A tryptophan sits in a loop at the heart of this site on glutamate-1-semialdehyde 2,1-aminomutase from Cryptococcus neoformans var. grubii. Facing it is a 76-residue minibinder.

Target: MKKFDAREEGAISHGRTFNNSPLTMVAGATAMERILTEDALKNLNALGDWMKEEINKMFTSDESPFLMTGLGSINQFHCTLSSNQNQVLDLLFFNLLERGFWITERGLVSLSFAMTEEDVQRFIVASVEATQKVKATLK

Starting binder: GMIRLTLELDPDTNVLRVERTDLDTGEVRVSIRKMREKNRPRMIDPGSLVMSVELSKEQADENLRRLARLSRPVPN

In silico complex, binder last:
């Protein structure tokens, strides 16, 4: 690493004045940034865990052919049927798109910091409706 | 036959490129559509702007009809 490192100083112009009390100030700002980032990650992971729990409660109640697994902000829809699982997940993708949500092709749901609790509530509702529609289509 | 649908969304313009590839013949058809504003999708994973799935011809054509209800063709 080089140069920017600057550690050094000469990093891109705008950094120089910022670093006039260099190591101590940079270290303090970095520690505060880590604390704020860790709190944000904890909140996002709690939101993801809550989303999964609410969705799975409804899947159980509906006897849904879907299950959500995951930890924190990273979750995955699975099809619980014995065959055609990929086709069923593809139907889910298109049904969620109809309800305003784009997920990945394999049912992965990775929350971003742009998602609010209200957005996740809407996603829970959309997921329940989409999976109910897919279930009805399979009959 | 098997069809590959590849969907690519430009979230800034809300334009969707839909590519239909017949995996038996290699024939490719492309449709450019604008998603209706009320159907502007919320991206759950902002790093995945391209979606590719392999489907039967019947299912692929049904999904294309669903997309047509959510969008309109981009004029020439």
């Amino acid at each position: 690493m080089k140069k920017f490192d600057a550690r050094e100083e000469g990093a891109i112009s705008h950094g120089r004045t910022f670093n006039n009390s260099p190591l101590t100030m940079v270290a303090g700002a970095t520690a505060m940034e880590r604390i704020l980032t860790e709190d944000a990650l904890k909140n996002l992971n709690a939101l993801g865990d809550w989303m999964k729990e609410e969705i799975n409660k409804m899947f159980t109640s509906d006897e849904s052919p879907f299950l959500m697994t995951g930890l924190g902000s990273i979750n995955q829809f699975h099809c619980t049927l014995s065959s055609n699982q990929n086709q069923v997940l593809d139907l889910l993708f298109f049904n969620l798109l109809e309800r305003g949500f784009w997920i990945t092709e394999r049912g992965l749901v990775s929350l971003s910091f742009a998602m609010t609790e209200e957005d996740v509530q809407r996603f829970i509702v959309a997921s329940v409706e989409a999976t109910q529609k897919v279930k009805a289509t399979l009959k | 036959g098997m069809i590959r649908l590849t969907l690519e969304l430009d979230p800034d313009t809300n334009v969707l490129r839909v590519e239909r590839t017949d995996l038996d013949t290699g024939e490719v058809r492309v449709s450019i559509r604008k998603m209706r504003e009320k159907n502007r999708p919320r991206m759950i994973d902002p790093g995945s702007l391209v979606m590719s799935v392999e489907l039967s011809k019947e299912q692929a054509d049904e999904n294309l009809r669903r997309l047509a209800r959510l969008s309109r063709p981009v004029p020439n």

Every structure and binding verdict here comes from computational prediction, not measurement.

That tryptophan is W102, surrounded at the start by binder residues L7, L9, L16, P41, M43 and M51. A binder loop hydrogen-bonds along its backbone, while the binder's helix lies against target F94, L97 and E98. Throughout, residues numbered 90 or higher belong to the target, and the rest to the binder.

## Design 1: R42Q

Q: Loop residue R42 pairs its backbone with target G100 and W102, touches F101, hydrogen-bonds to A114 and forms a salt bridge with D119. Which way does R42Q move binding?

A: Neither way, by prediction, so the start remains the current lead. Glutamine keeps the backbone pairing and hydrogen-bonds to D119 and R122, suggesting that the positive charge is dispensable.

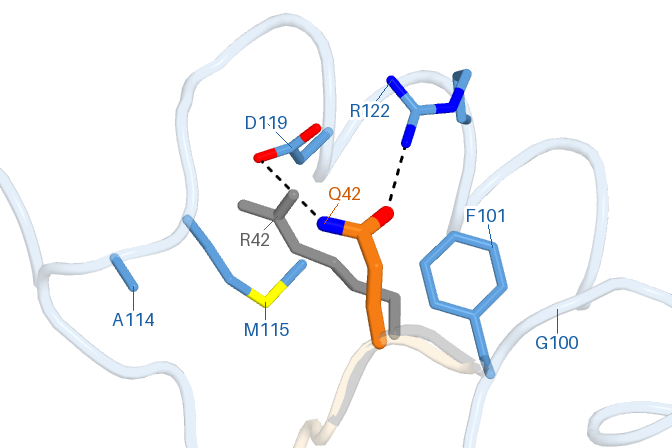
R42Q near target F101, D119 and R122, with the old side chain gray, the new one orange and target residues blue. In every panel, a dashed line is a polar contact in that particular model; the text counts only contacts that most of the models share.

## Design 2: D45N

Q: In the same loop, D45 rests against target S110. What does D45N do to affinity?

A: It raises predicted affinity, making this the current lead. Asparagine meets T104 and L108 instead, while S52 loses its hydrogen bond to E105. Shedding the charge may let this position settle against the target more easily.

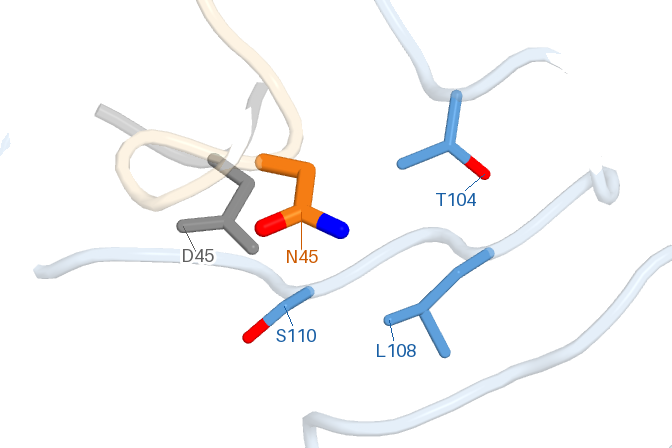
D45N with target T104, L108 and S110.

## Design 3: R66H

Q: Helix residue R66 lies against target F94 and forms a salt bridge with E98. A colleague thinks R66H binds more poorly than the current lead. Does it?

A: Yes, predicted binding is far weaker. Histidine only grazes F94, N95 and E98, probably lacking both the reach and the dependable charge of arginine.

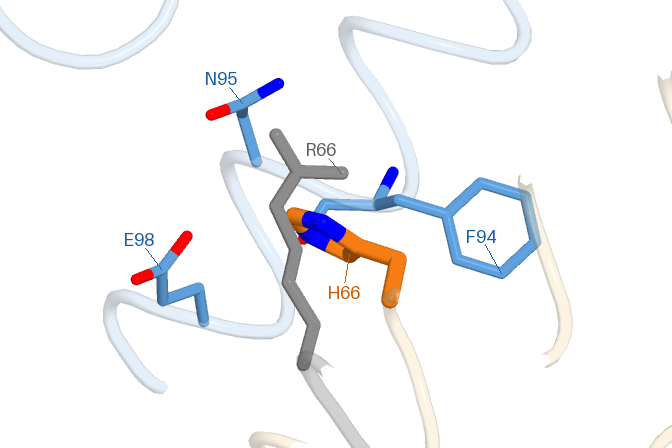
R66H with target F94, N95 and E98.

## Design 4: P41G

Q: Loop residue P41 leans on target L97. How does P41G alter recognition?

A: Modelled recognition worsens sharply. Glycine gives up L97 and merely brushes G100. Losing the rigid ring may also loosen the loop just where its backbone pairs with the target.

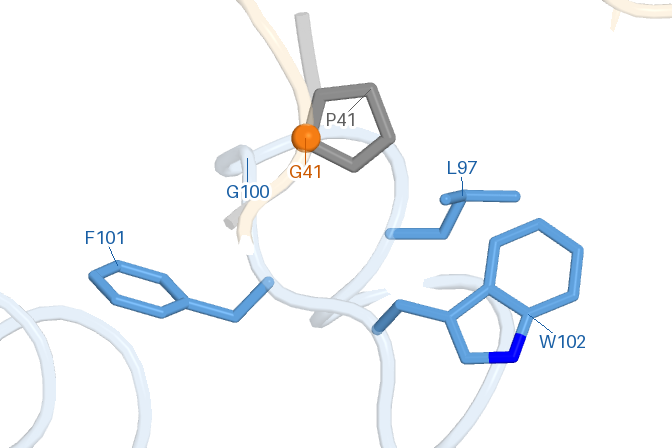
P41G with target L97, G100, F101 and W102.

## Design 5: R42Y

Q: R42 still has its backbone bonds, its F101 contact and its salt bridge to target D119. In which direction does R42Y shift binding?

A: There is no clear predicted shift, and arginine stays. Tyrosine preserves the backbone bonds, lies against F101 and M115 and hydrogen-bonds to D119. As with glutamine, a neutral partner for D119 seems sufficient.

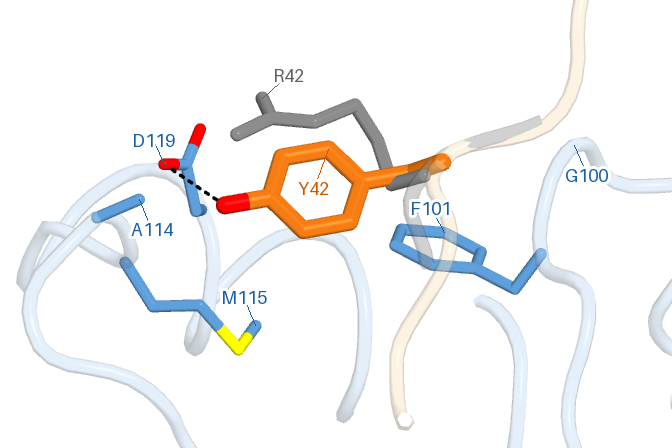
R42Y with target F101, M115 and D119.

## Design 6: R66A

Q: On the helix, R66 spans target F94 and E98, pairing with the latter's charge. What is the effect of R66A on affinity?

A: It lowers computed affinity. Alanine still touches E98, but the salt bridge and F94 contact are gone, again suggesting a need for a long, positive side chain. The contacts don't explain why histidine fares worse still.

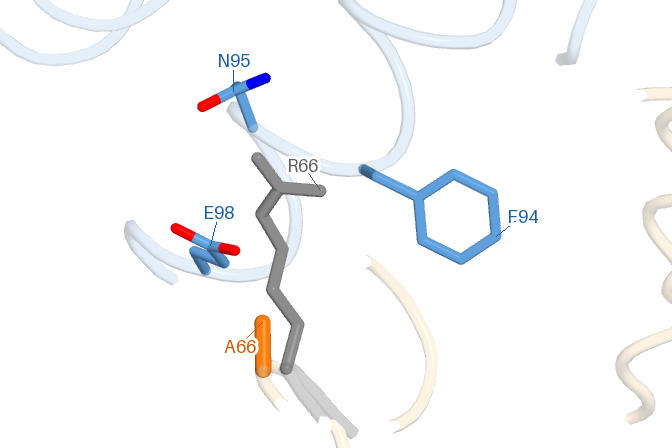
R66A with target F94, N95 and E98.

## Design 7: L70N

Q: One helical turn along, L70 nestles against target L97 and E98. Is L70N a weaker binder than the current lead, as my colleague suspects?

A: Yes, it is predicted to be weaker. Asparagine leaves L97 and scarcely reaches E98, and binder R69 loses its salt bridge to E98. A polar amide is probably poor cover for the greasy L97.

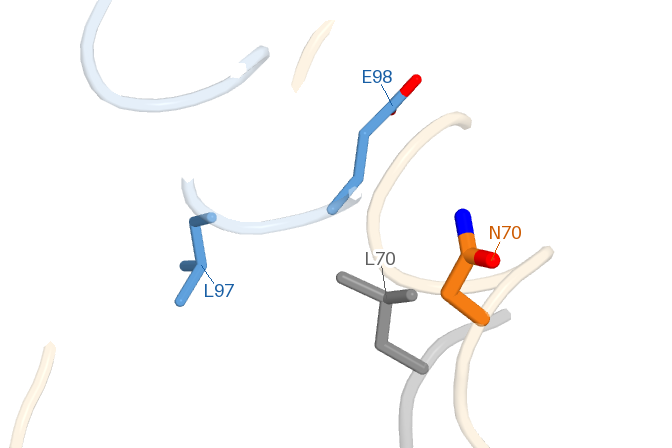
L70N with target L97 and E98.

## Design 8: R40K

Q: Loop residue R40 makes only glancing contact with target G100. What happens to recognition with R40K?

A: It worsens in the model. Lysine skims G100 just as lightly, so local contacts offer no explanation. Elsewhere, some contacts form, but R69 loses its bridge to E98 and L70 leaves L97, so the effect may be indirect.

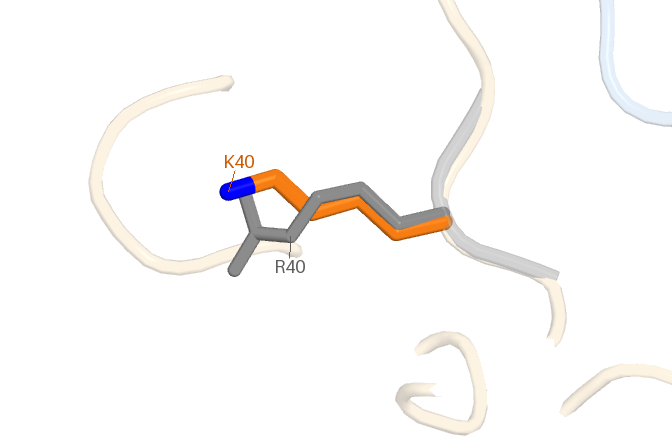
R40K, with no target residue near enough to draw.

## Design 9: L55K

Q: Strand residue L55 just brushes target D90. Does L55K move binding up, down or neither?

A: Down: predicted binding deteriorates. Lysine forms a salt bridge with D90, but M51 loses W102, V53 loses F94 and R69 loses its bridge to E98. The new charge pair may not repay those losses.

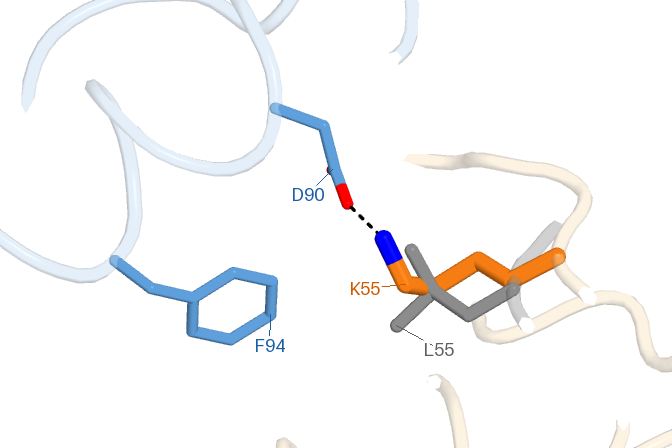
L55K with target D90 and F94.

## Design 10: P41T/S48R/R66F/L70M

Q: In the loop, P41 touches target L97, and S48 has a backbone hydrogen bond to W102. On the helix, R66 engages F94 and E98, and L70 covers L97 and E98. What does P41T/S48R/R66F/L70M do to affinity?

A: It lowers expected affinity. T41 meets F101 and W102, R48 finds no lasting partner, F66 keeps the packing without the salt bridge, and M70 touches what leucine did. The lost polar bonds may matter, but no single swap can be blamed.

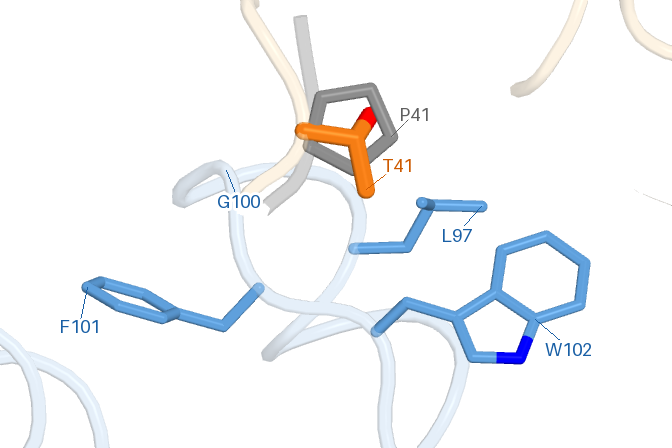
P41T with target L97, G100, F101 and W102.

## Design 11: L70F

Q: L70 sits on target L97 and E98. My colleague expects L70F to bind more poorly than the current lead. Is that so?

A: No, it is predicted to bind more strongly and becomes the current lead. Phenylalanine keeps both partners, perhaps covering them more fully. Meanwhile M35 reaches L97, I44 touches W102 and N39 hydrogen-bonds to the E98 backbone, though V53 leaves F94.

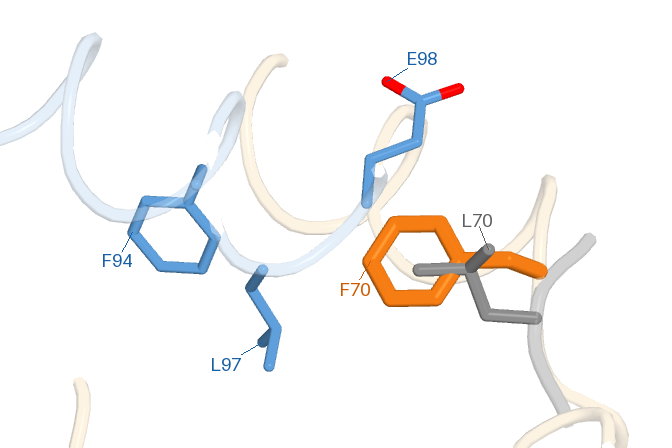
L70F with target F94, L97 and E98.

## Design 12: V53I

Q: Strand residue V53 contacts target D90 and E105. How does V53I change recognition?

A: Computed recognition worsens. Isoleucine keeps both contacts and adds F94, but I44 loses W102 and R66 loses a hydrogen bond to N95. The extra bulk may nudge the binder out of position.

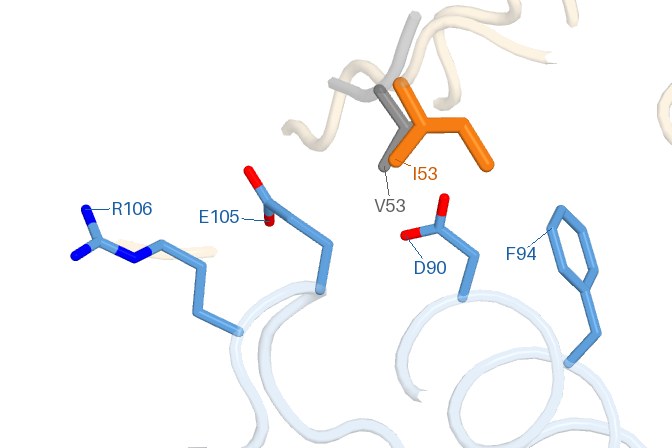
V53I with target D90, F94, E105 and R106.

## Design 13: M35F

Q: From another strand, M35 now touches target L97. Which way does binding go with M35F?

A: Downward, according to the prediction. The ring still meets L97, but P41 and I44 both lose packing against W102, and R66 loses its bond to N95. A rigid ring may crowd the loop in this version of the binder.

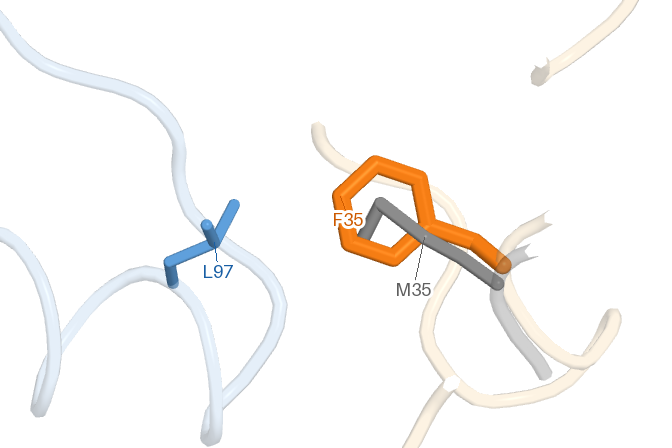
M35F with target L97.

## Design 14: N63I

Q: Helix residue N63 rests on target F94. What does N63I mean for affinity?

A: Predicted affinity falls steeply. The model cannot place this binder reliably, so there are no new contacts to interpret. A branched side chain might fit badly against F94, but that is a guess.

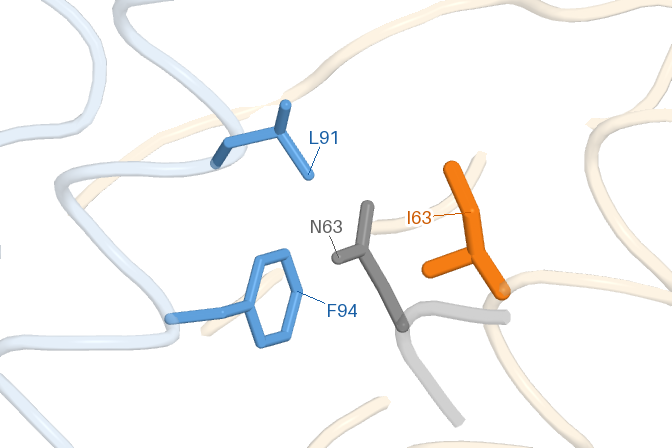
N63I laid onto the earlier design's pose, with target L91 and F94.

## Design 15: M35F/I44F/P46G/F70L

Q: M35 touches target L97, loop residue I44 touches W102, P46 has no steady partner, and F70 covers L97 and E98. Does M35F/I44F/P46G/F70L weaken binding, as my colleague believes?

A: No, predicted binding is stronger, and this becomes the current lead. F44 sits among F101, V109, L111, M115 and F123, pairing its backbone with W102 and S110. F35 meets L97 and W102, G46 grazes S110, and the restored L70 keeps L97 and E98.

Filling that hydrophobic pocket is a plausible reason, perhaps helped by glycine's flexibility, but the gain belongs to the whole set. M35F alone is unfavorable, so its effect may depend on its neighbors.

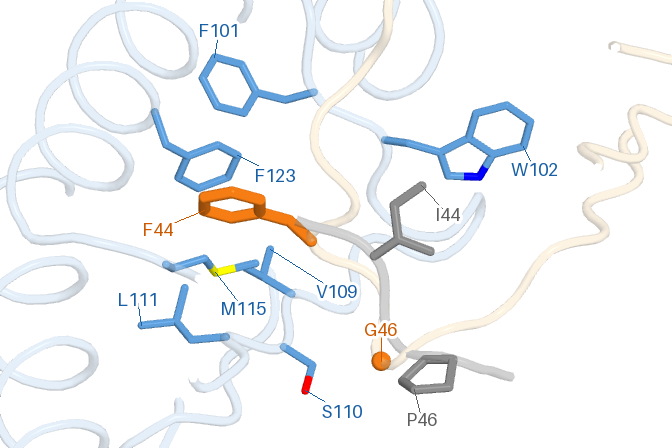
I44F and P46G with target F101, W102, V109, S110, L111, M115 and F123.

## Design 16: F44M

Q: F44 occupies the pocket lined by target F101, V109, L111, M115 and F123. How does F44M alter recognition?

A: Modelled recognition is about the same, so phenylalanine stays. Methionine loses V109 and L111 but keeps the other contacts and the backbone bonds, while N45 gains a backbone bond to W102. A flexible hydrophobic side chain apparently serves as well as a ring.

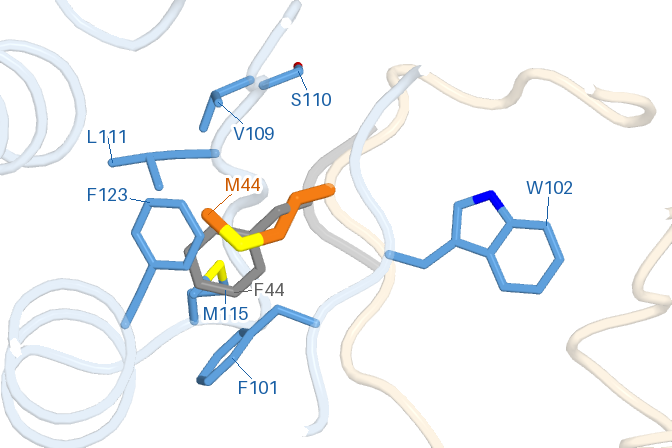
F44M with target F101, V109, L111, M115 and F123.

## What this target wants

The best design overall is design 15, which carries M35F/I44F/D45N/P46G relative to the start. Its interface is confidently modelled, and its predicted binding is far better than the starting binder's.

Final binder: GMIRLTLELDPDTNVLRVERTDLDTGEVRVSIRKFREKNRPRMFNGGSLVMSVELSKEQADENLRRLARLSRPVPN

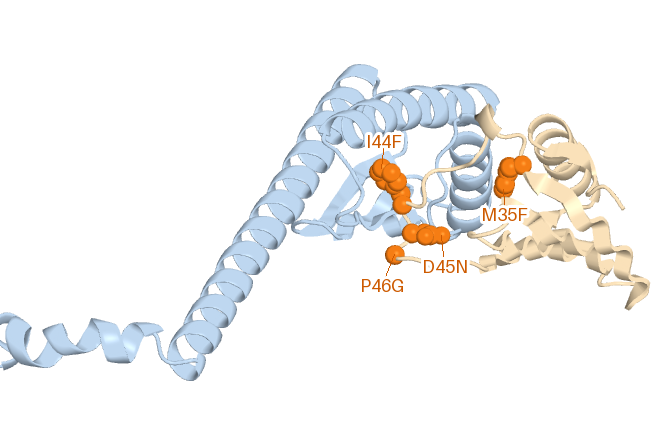
The final complex, with the target pale blue, the binder pale orange and side chains that differ from the start as orange spheres.

The predictions favor a binder that surrounds target W102 with nonpolar side chains and pairs its loop backbone with G100, W102 and S110. In that loop, they prefer proline to glycine at 41 and neutral asparagine to aspartate at 45. Position 44 suits a large hydrophobic residue, phenylalanine or methionine, pointing toward F101, M115 and F123. Position 42 is more forgiving: arginine, glutamine and tyrosine all keep the backbone pairing and engage D119.

On the helix, the predictions favor arginine at 66 to pair with target E98, and leucine or phenylalanine at 70 to cover L97. Phenylalanine wins as a single swap, although the best design has leucine.

They argue most strongly against glycine at 41, isoleucine at 63 and histidine at 66, and also against alanine at 66 and asparagine at 70. Even the mild R40K and V53I carry a predicted cost, as does L55K despite its salt bridge, so a new contact is best weighed against what the rest of the interface gives up.